Side-chain preferences of a nanobody modelled against an ArsR-type domain

A proline set in a helix, with leucines and a lysine close by, is the landmark of this site on an HTH arsR-type domain-containing protein from Pseudomonadota. All structures and binding changes described here are computed, and none has been checked by experiment.

Target sequence: MQADPLDTTYRALGDPSRRAMLQHLAHSRSLTVSELAAPLPIALPTVLKHLGVLERAHLVCRKKTGRTVMVTLAPAAMAEAMAWLERTEKFWTSRLDRLAETIPTARSPVLSPPTKESS

Starting nanobody: QVQLVESGGGLVQAGGSLRLSCAASGYLSDDYIVGWFRQAPGKEREGVAAMMLSDGLALYADSVKGRFTISRDKGKNTVYLQMDSLKPEDTATYYCAALEDEYYDDDYIHWGQGTQVTVSS

Numbering is sequential along each chain and follows no antibody scheme. Each trial makes its swaps in the parent, the best nanobody so far, and is compared with it.

1. E102I replaces a CDR3 glutamate that only grazes target Lys49 and Arg56. With it in place, the binder is predicted to match the parent, which is retained. The isoleucine finds no steady partner, so one marginal side chain has probably been traded for another.

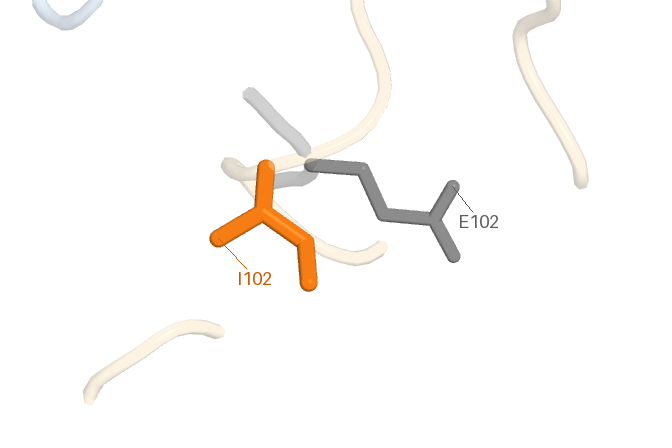
E102I, with no target residue near enough to draw; close-ups show old side chains gray, new ones orange and target residues blue. The close-ups each come from a single predicted structure, whose polar contacts are dashed; the text counts only contacts that most of the models share.

2. Y103D replaces a CDR3 tyrosine that brushes target Arg11. All told, the variant is predicted to bind more strongly, and it becomes the parent. Asp103 forms a salt bridge with target Arg56, and the backbone of binder Tyr104 hydrogen-bonds to target Lys49. These gains apparently outweigh binder Asp105 approaching the like-charged target Asp15.

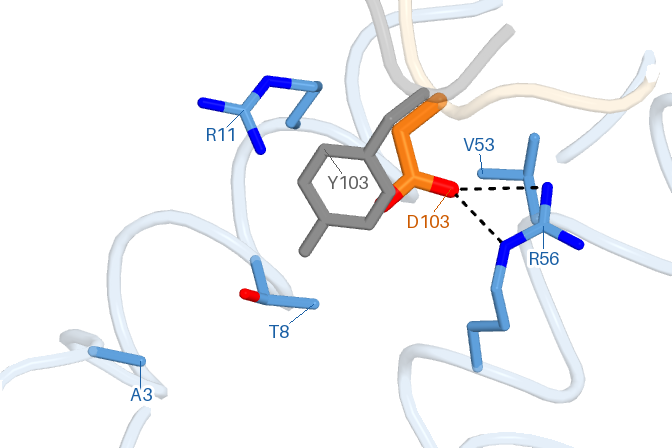
Y103D with target Arg11, Val53 and Arg56.

3. D103Q alters the aspartate paired with target Arg56. The computed outcome, relative to the parent, is a loss. Glutamine scarcely reaches the arginine, and the neighbouring backbone bond to target Lys49 disappears, suggesting that polarity cannot stand in for negative charge here.

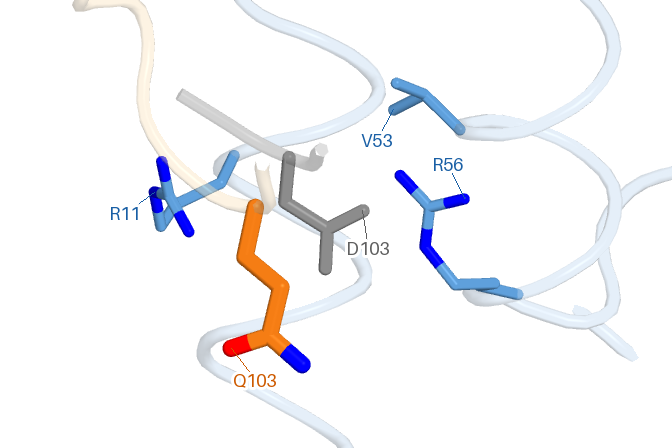
D103Q beside target Arg11, Val53 and Arg56.

4. I33V+D103Y+Y104W changes the CDR1 isoleucine resting on target Pro45, Leu48 and Lys49, the aspartate bridging to Arg56, and the tyrosine touching Arg11 and Lys49. Modelled binding is weaker than the parent's. Valine keeps the same partners, but Tyr103 has no steady contact and Trp104 only skims target Arg11. The lost polar bonds in CDR3 are a plausible cause, although CDR2 packing also shifts.

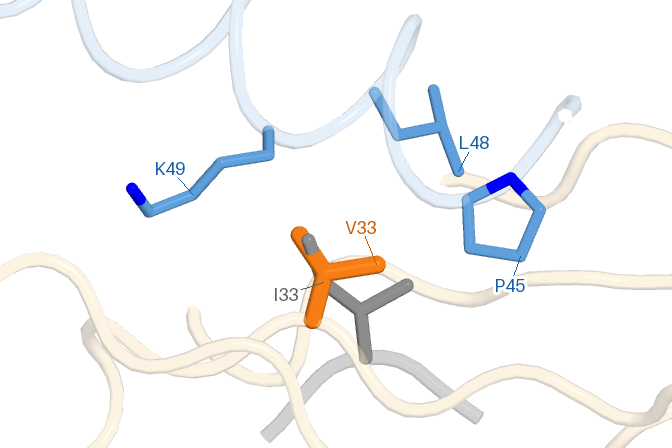
I33V against target Pro45, Leu48 and Lys49.

5. I33L+D55E+D106W alters the same isoleucine, a CDR2 aspartate paired with target Arg62, and a CDR3 aspartate at the fringe of target Lys49. The combination is a large predicted loss. No reliable bound arrangement emerges, so contacts cannot identify the cause.

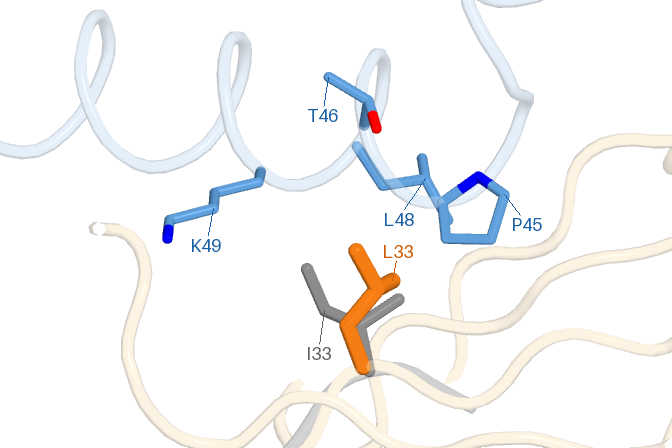
I33L, overlaid on the parent's pose, near target Pro45, Leu48 and Lys49.

6. I33Y enlarges the side chain lying against target Pro45, Leu48 and Lys49. Predicted binding falls steeply. Tyrosine keeps the latter two but loses the proline, while polar bonds elsewhere to target Ser34, Lys49 and Arg56 break. The ring is probably too bulky and displaces the binder.

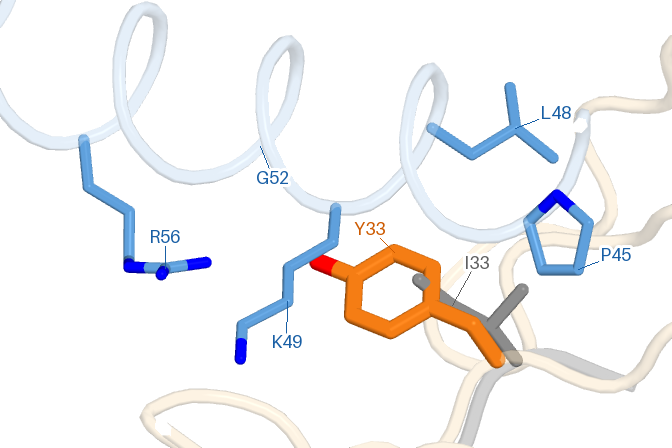
I33Y with target Pro45, Leu48, Lys49 and Arg56.

7. L57D+D103Y replaces a CDR2 leucine contacting target Val33, Leu48, Arg62 and Val69, along with the aspartate paired with Arg56. The binder is predicted to fall far short of the parent, and its placement is uncertain. Putting a charge on a largely hydrophobic patch and removing a salt bridge could each be costly.

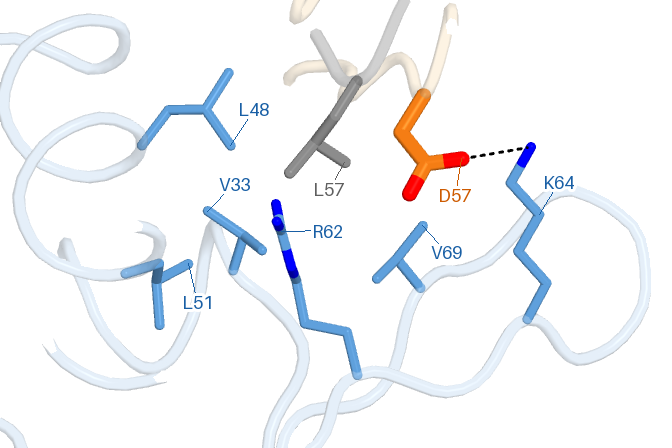
L57D among target Val33, Leu48, Arg62 and Val69.

8. M52R+Y104F+I109F changes a CDR2 methionine on target Leu48 and Leu51, the tyrosine touching Arg11 and Lys49, and a CDR3 isoleucine without steady contacts. Overall, the variant is expected to bind more strongly, and it is carried forward. Arg52 bonds to the backbone of target Leu48 and pairs with Glu55, though it lies near the positive Arg62. Phe104 keeps the backbone bond to target Lys49, and Phe109 settles on Pro45, whose ring suits aromatic partners. This trial cannot apportion the credit.

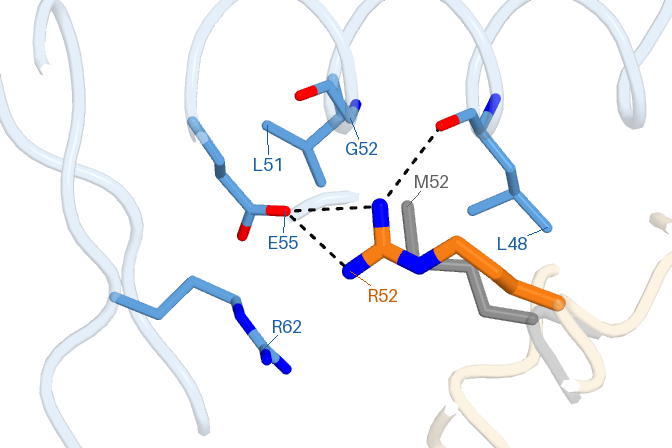
M52R with target Leu48, Glu55 and Arg62.

9. E102N+F109Y alters the glutamate skirting target Lys49, Val53 and Arg56, and the phenylalanine on Pro45. Against the parent, the predicted outcome is a gain, and both swaps are kept. Asn102 hydrogen-bonds to target Lys49 and, through its backbone, to Arg56. Tyr109 stays on the proline while bonding to the side chain and backbone of target Thr46, and binder Asp106 now pairs with Lys49. The added polar bonds probably act together.

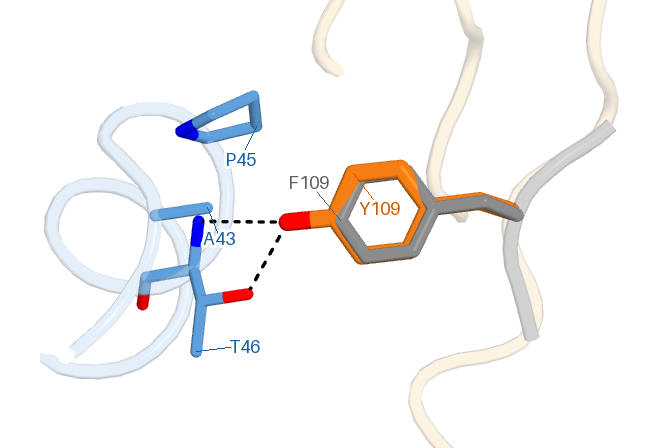
F109Y beside target Ala43, Pro45 and Thr46.

10. D103P replaces the aspartate that bridges to target Arg56. With proline in place, computed binding is weaker than the parent's. Pro103 makes only glancing contact, and the bonds from binder Asn102 to target Arg56 and binder Asp106 to target Lys49 vanish. Beyond removing the charge, proline may distort the loop.

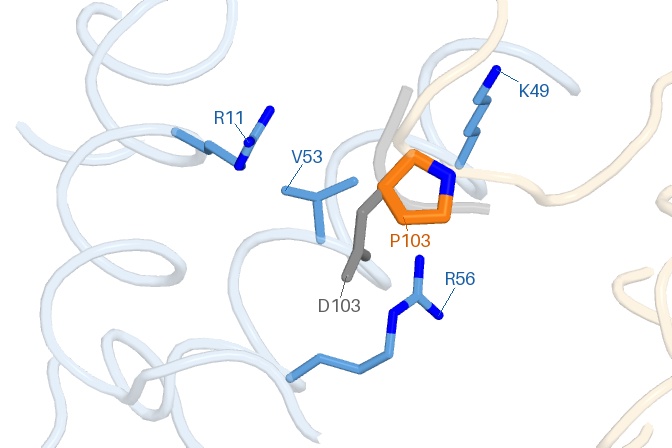
D103P near target Lys49, Val53 and Arg56.

11. L59W+F104E+Y109S changes a CDR2 leucine nestled among target Val33, Ser34, Ala37, Leu44, Val47 and Leu48, the phenylalanine whose backbone binds Lys49, and the tyrosine on Pro45 and Thr46. The set is a heavy loss for predicted binding. Glu104 preserves the backbone bond, but Ser109 loses touch and Trp59 shifts toward target Ala43 and Pro45. Binder Ile33, Phe37 and Ala50 each lose packing, consistent with crowding by tryptophan, although the missing tyrosine may matter as much.

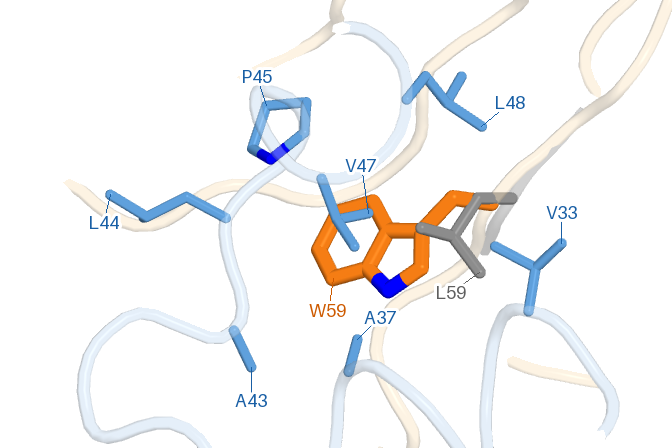
L59W among target Val33, Leu44, Pro45 and Leu48.

12. L99K+Y109N replaces a CDR3 leucine on target Pro45 and Lys49, and the tyrosine on Pro45 and Thr46. Predicted binding drops sharply, with no trustworthy pose. Both swaps plausibly strip hydrophobic cover from the proline, and the new lysine may repel target Lys49.

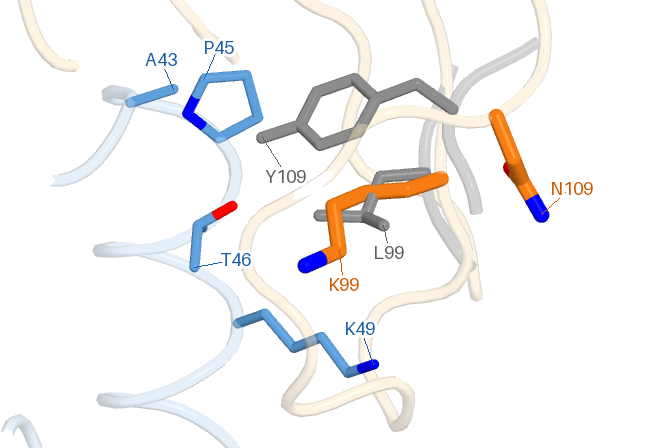
L99K+Y109N, superposed on the parent's pose, with target Pro45, Thr46 and Lys49.

13. N102G+Y109I changes the asparagine bonded to target Lys49 and Arg56, and the same tyrosine. The binder is expected to underperform the parent by a wide margin. Glycine retains only the backbone bond to target Arg56, and Ile109 makes no lasting contact. This undoes side-chain interactions gained in trials 8 and 9, which likely explains the decline.

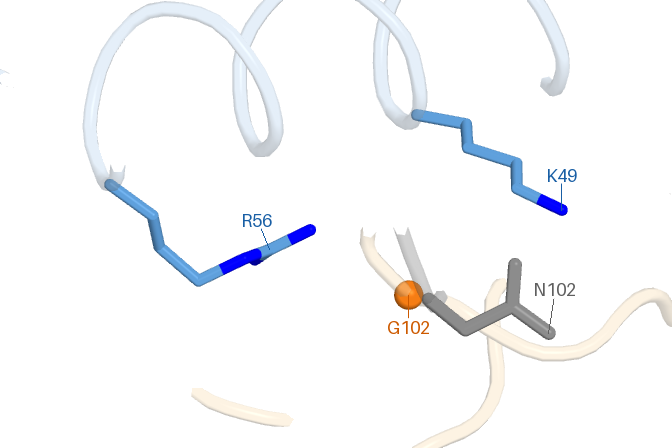
N102G beside target Lys49 and Arg56.

14. R52W+L59Y+D101L replaces the arginine bonded to target Leu48 and Glu55, the leucine in the Val33 and Leu44 patch, and a CDR3 aspartate paired with Arg56. Taken together, these swaps give far weaker predicted binding and no dependable pose. Added bulk and forfeited salt bridges are possible causes that cannot be separated.

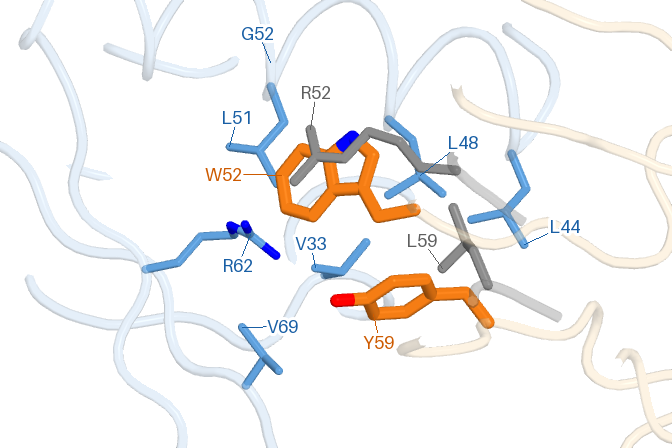
L59Y and R52W with target Val33, Leu44, Leu48 and Arg62.

15. R52M+F104Y reverts the arginine bonded to target Leu48 and Glu55, and the phenylalanine whose backbone binds Lys49. The computed outcome is a wash, and the parent stands. Met52 packs against target Leu48, binder Leu57 regains target Arg62, and Tyr104 keeps the backbone bond. Recovered packing may offset the lost salt bridge, and the result suggests that position 109 drove the gain in trial 8.

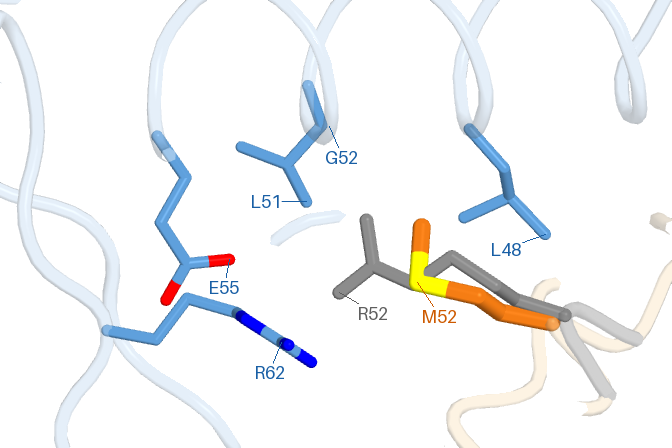
R52M with target Leu48, Leu51 and Glu55.

16. R52M+N102E+D103Y changes that arginine, the asparagine bonded to target Lys49 and Arg56, and the aspartate paired with Arg56. Modelled binding is much weaker than the parent's. Met52 again rests on target Leu48, Glu102 bonds to Lys49 through its backbone, and Tyr103 reaches Thr8, Arg11 and Val53. The links to target Arg56 from positions 102 and 103 are gone, as is a salt bridge from binder Asp105 to target Arg18. Since R52M was tolerated in trial 15, the CDR3 swaps are the likelier cause.

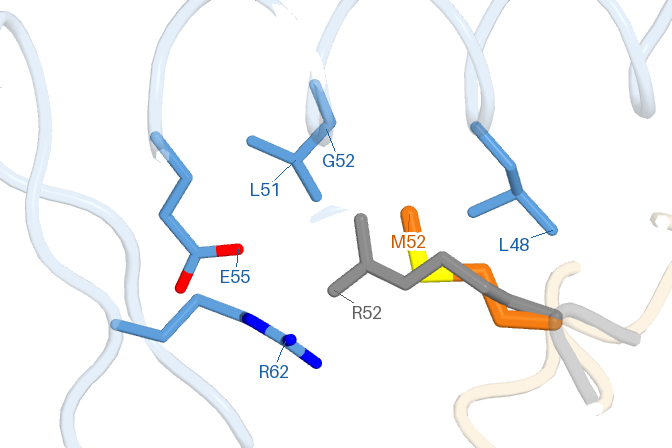
R52M near target Leu48, Glu55 and Arg62.

17. D103Y+F104Y+Y109D alters the residues engaging target Arg56, Lys49, and Pro45 with Thr46, respectively. The combination is a large predicted loss. Tyr103 lies against target Arg11 and Val53, Tyr104 keeps its backbone bond, and Asp109 has no stable partner. Salt bridges from binder Asp105 to target Arg18 and binder Asp107 to target Lys49 also break, suggesting that CDR3 has lost its anchors.

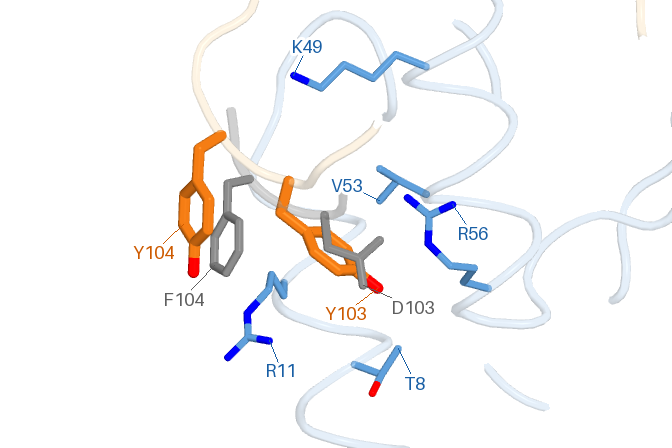
D103Y and F104Y with target Arg11, Lys49, Val53 and Arg56.

The best design is that of trial 9, carrying M52R+E102N+Y103D+Y104F+I109Y relative to the start. It is predicted to bind far more strongly than the starting nanobody, with a confidently modelled interface.

Final nanobody: QVQLVESGGGLVQAGGSLRLSCAASGYLSDDYIVGWFRQAPGKEREGVAAMRLSDGLALYADSVKGRFTISRDKGKNTVYLQMDSLKPEDTATYYCAALEDNDFDDDYYHWGQGTQVTVSS

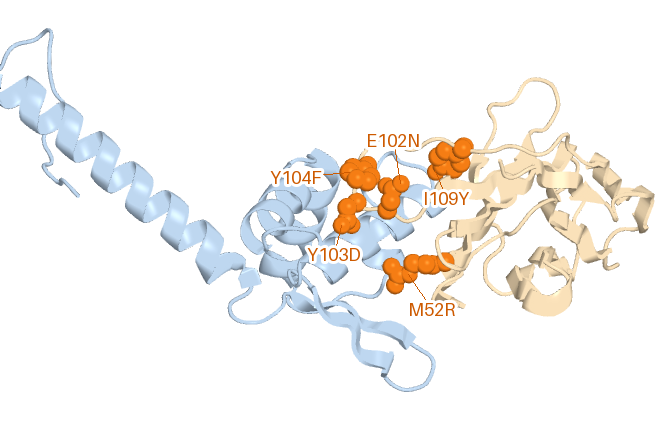
The final complex, with the target pale blue, the binder pale orange and side chains that differ from the start as orange spheres.

Against this target, the predictions favor hydrophobic packing bordered by acidic and hydrogen-bonding side chains. Binder Ile33, Phe37, Ala50 and Leu99 surround target Pro45, while binder Leu57 and Leu59 cover the patch around target Val33 and Leu48. Tyrosine at binder position 109 appears to suit both the proline and neighbouring Thr46. The target's basic residues are met by aspartates: binder 101 and 103 for Arg56, 106 and 107 for Lys49, 105 for Arg18 and 55 for Arg62. Asp103 has the most direct support, and Asn102 adds hydrogen bonds beside it. Positions 52 and 104 seem more permissive, with methionine and tyrosine together doing about as well as arginine and phenylalanine.

The predictions disfavor tyrosine at binder position 33 and loss of the negative charge at 103. On evidence from combined swaps only, they also argue against bulky rings at 59, charges at 57 or 99, and giving up the aromatic ring at 109.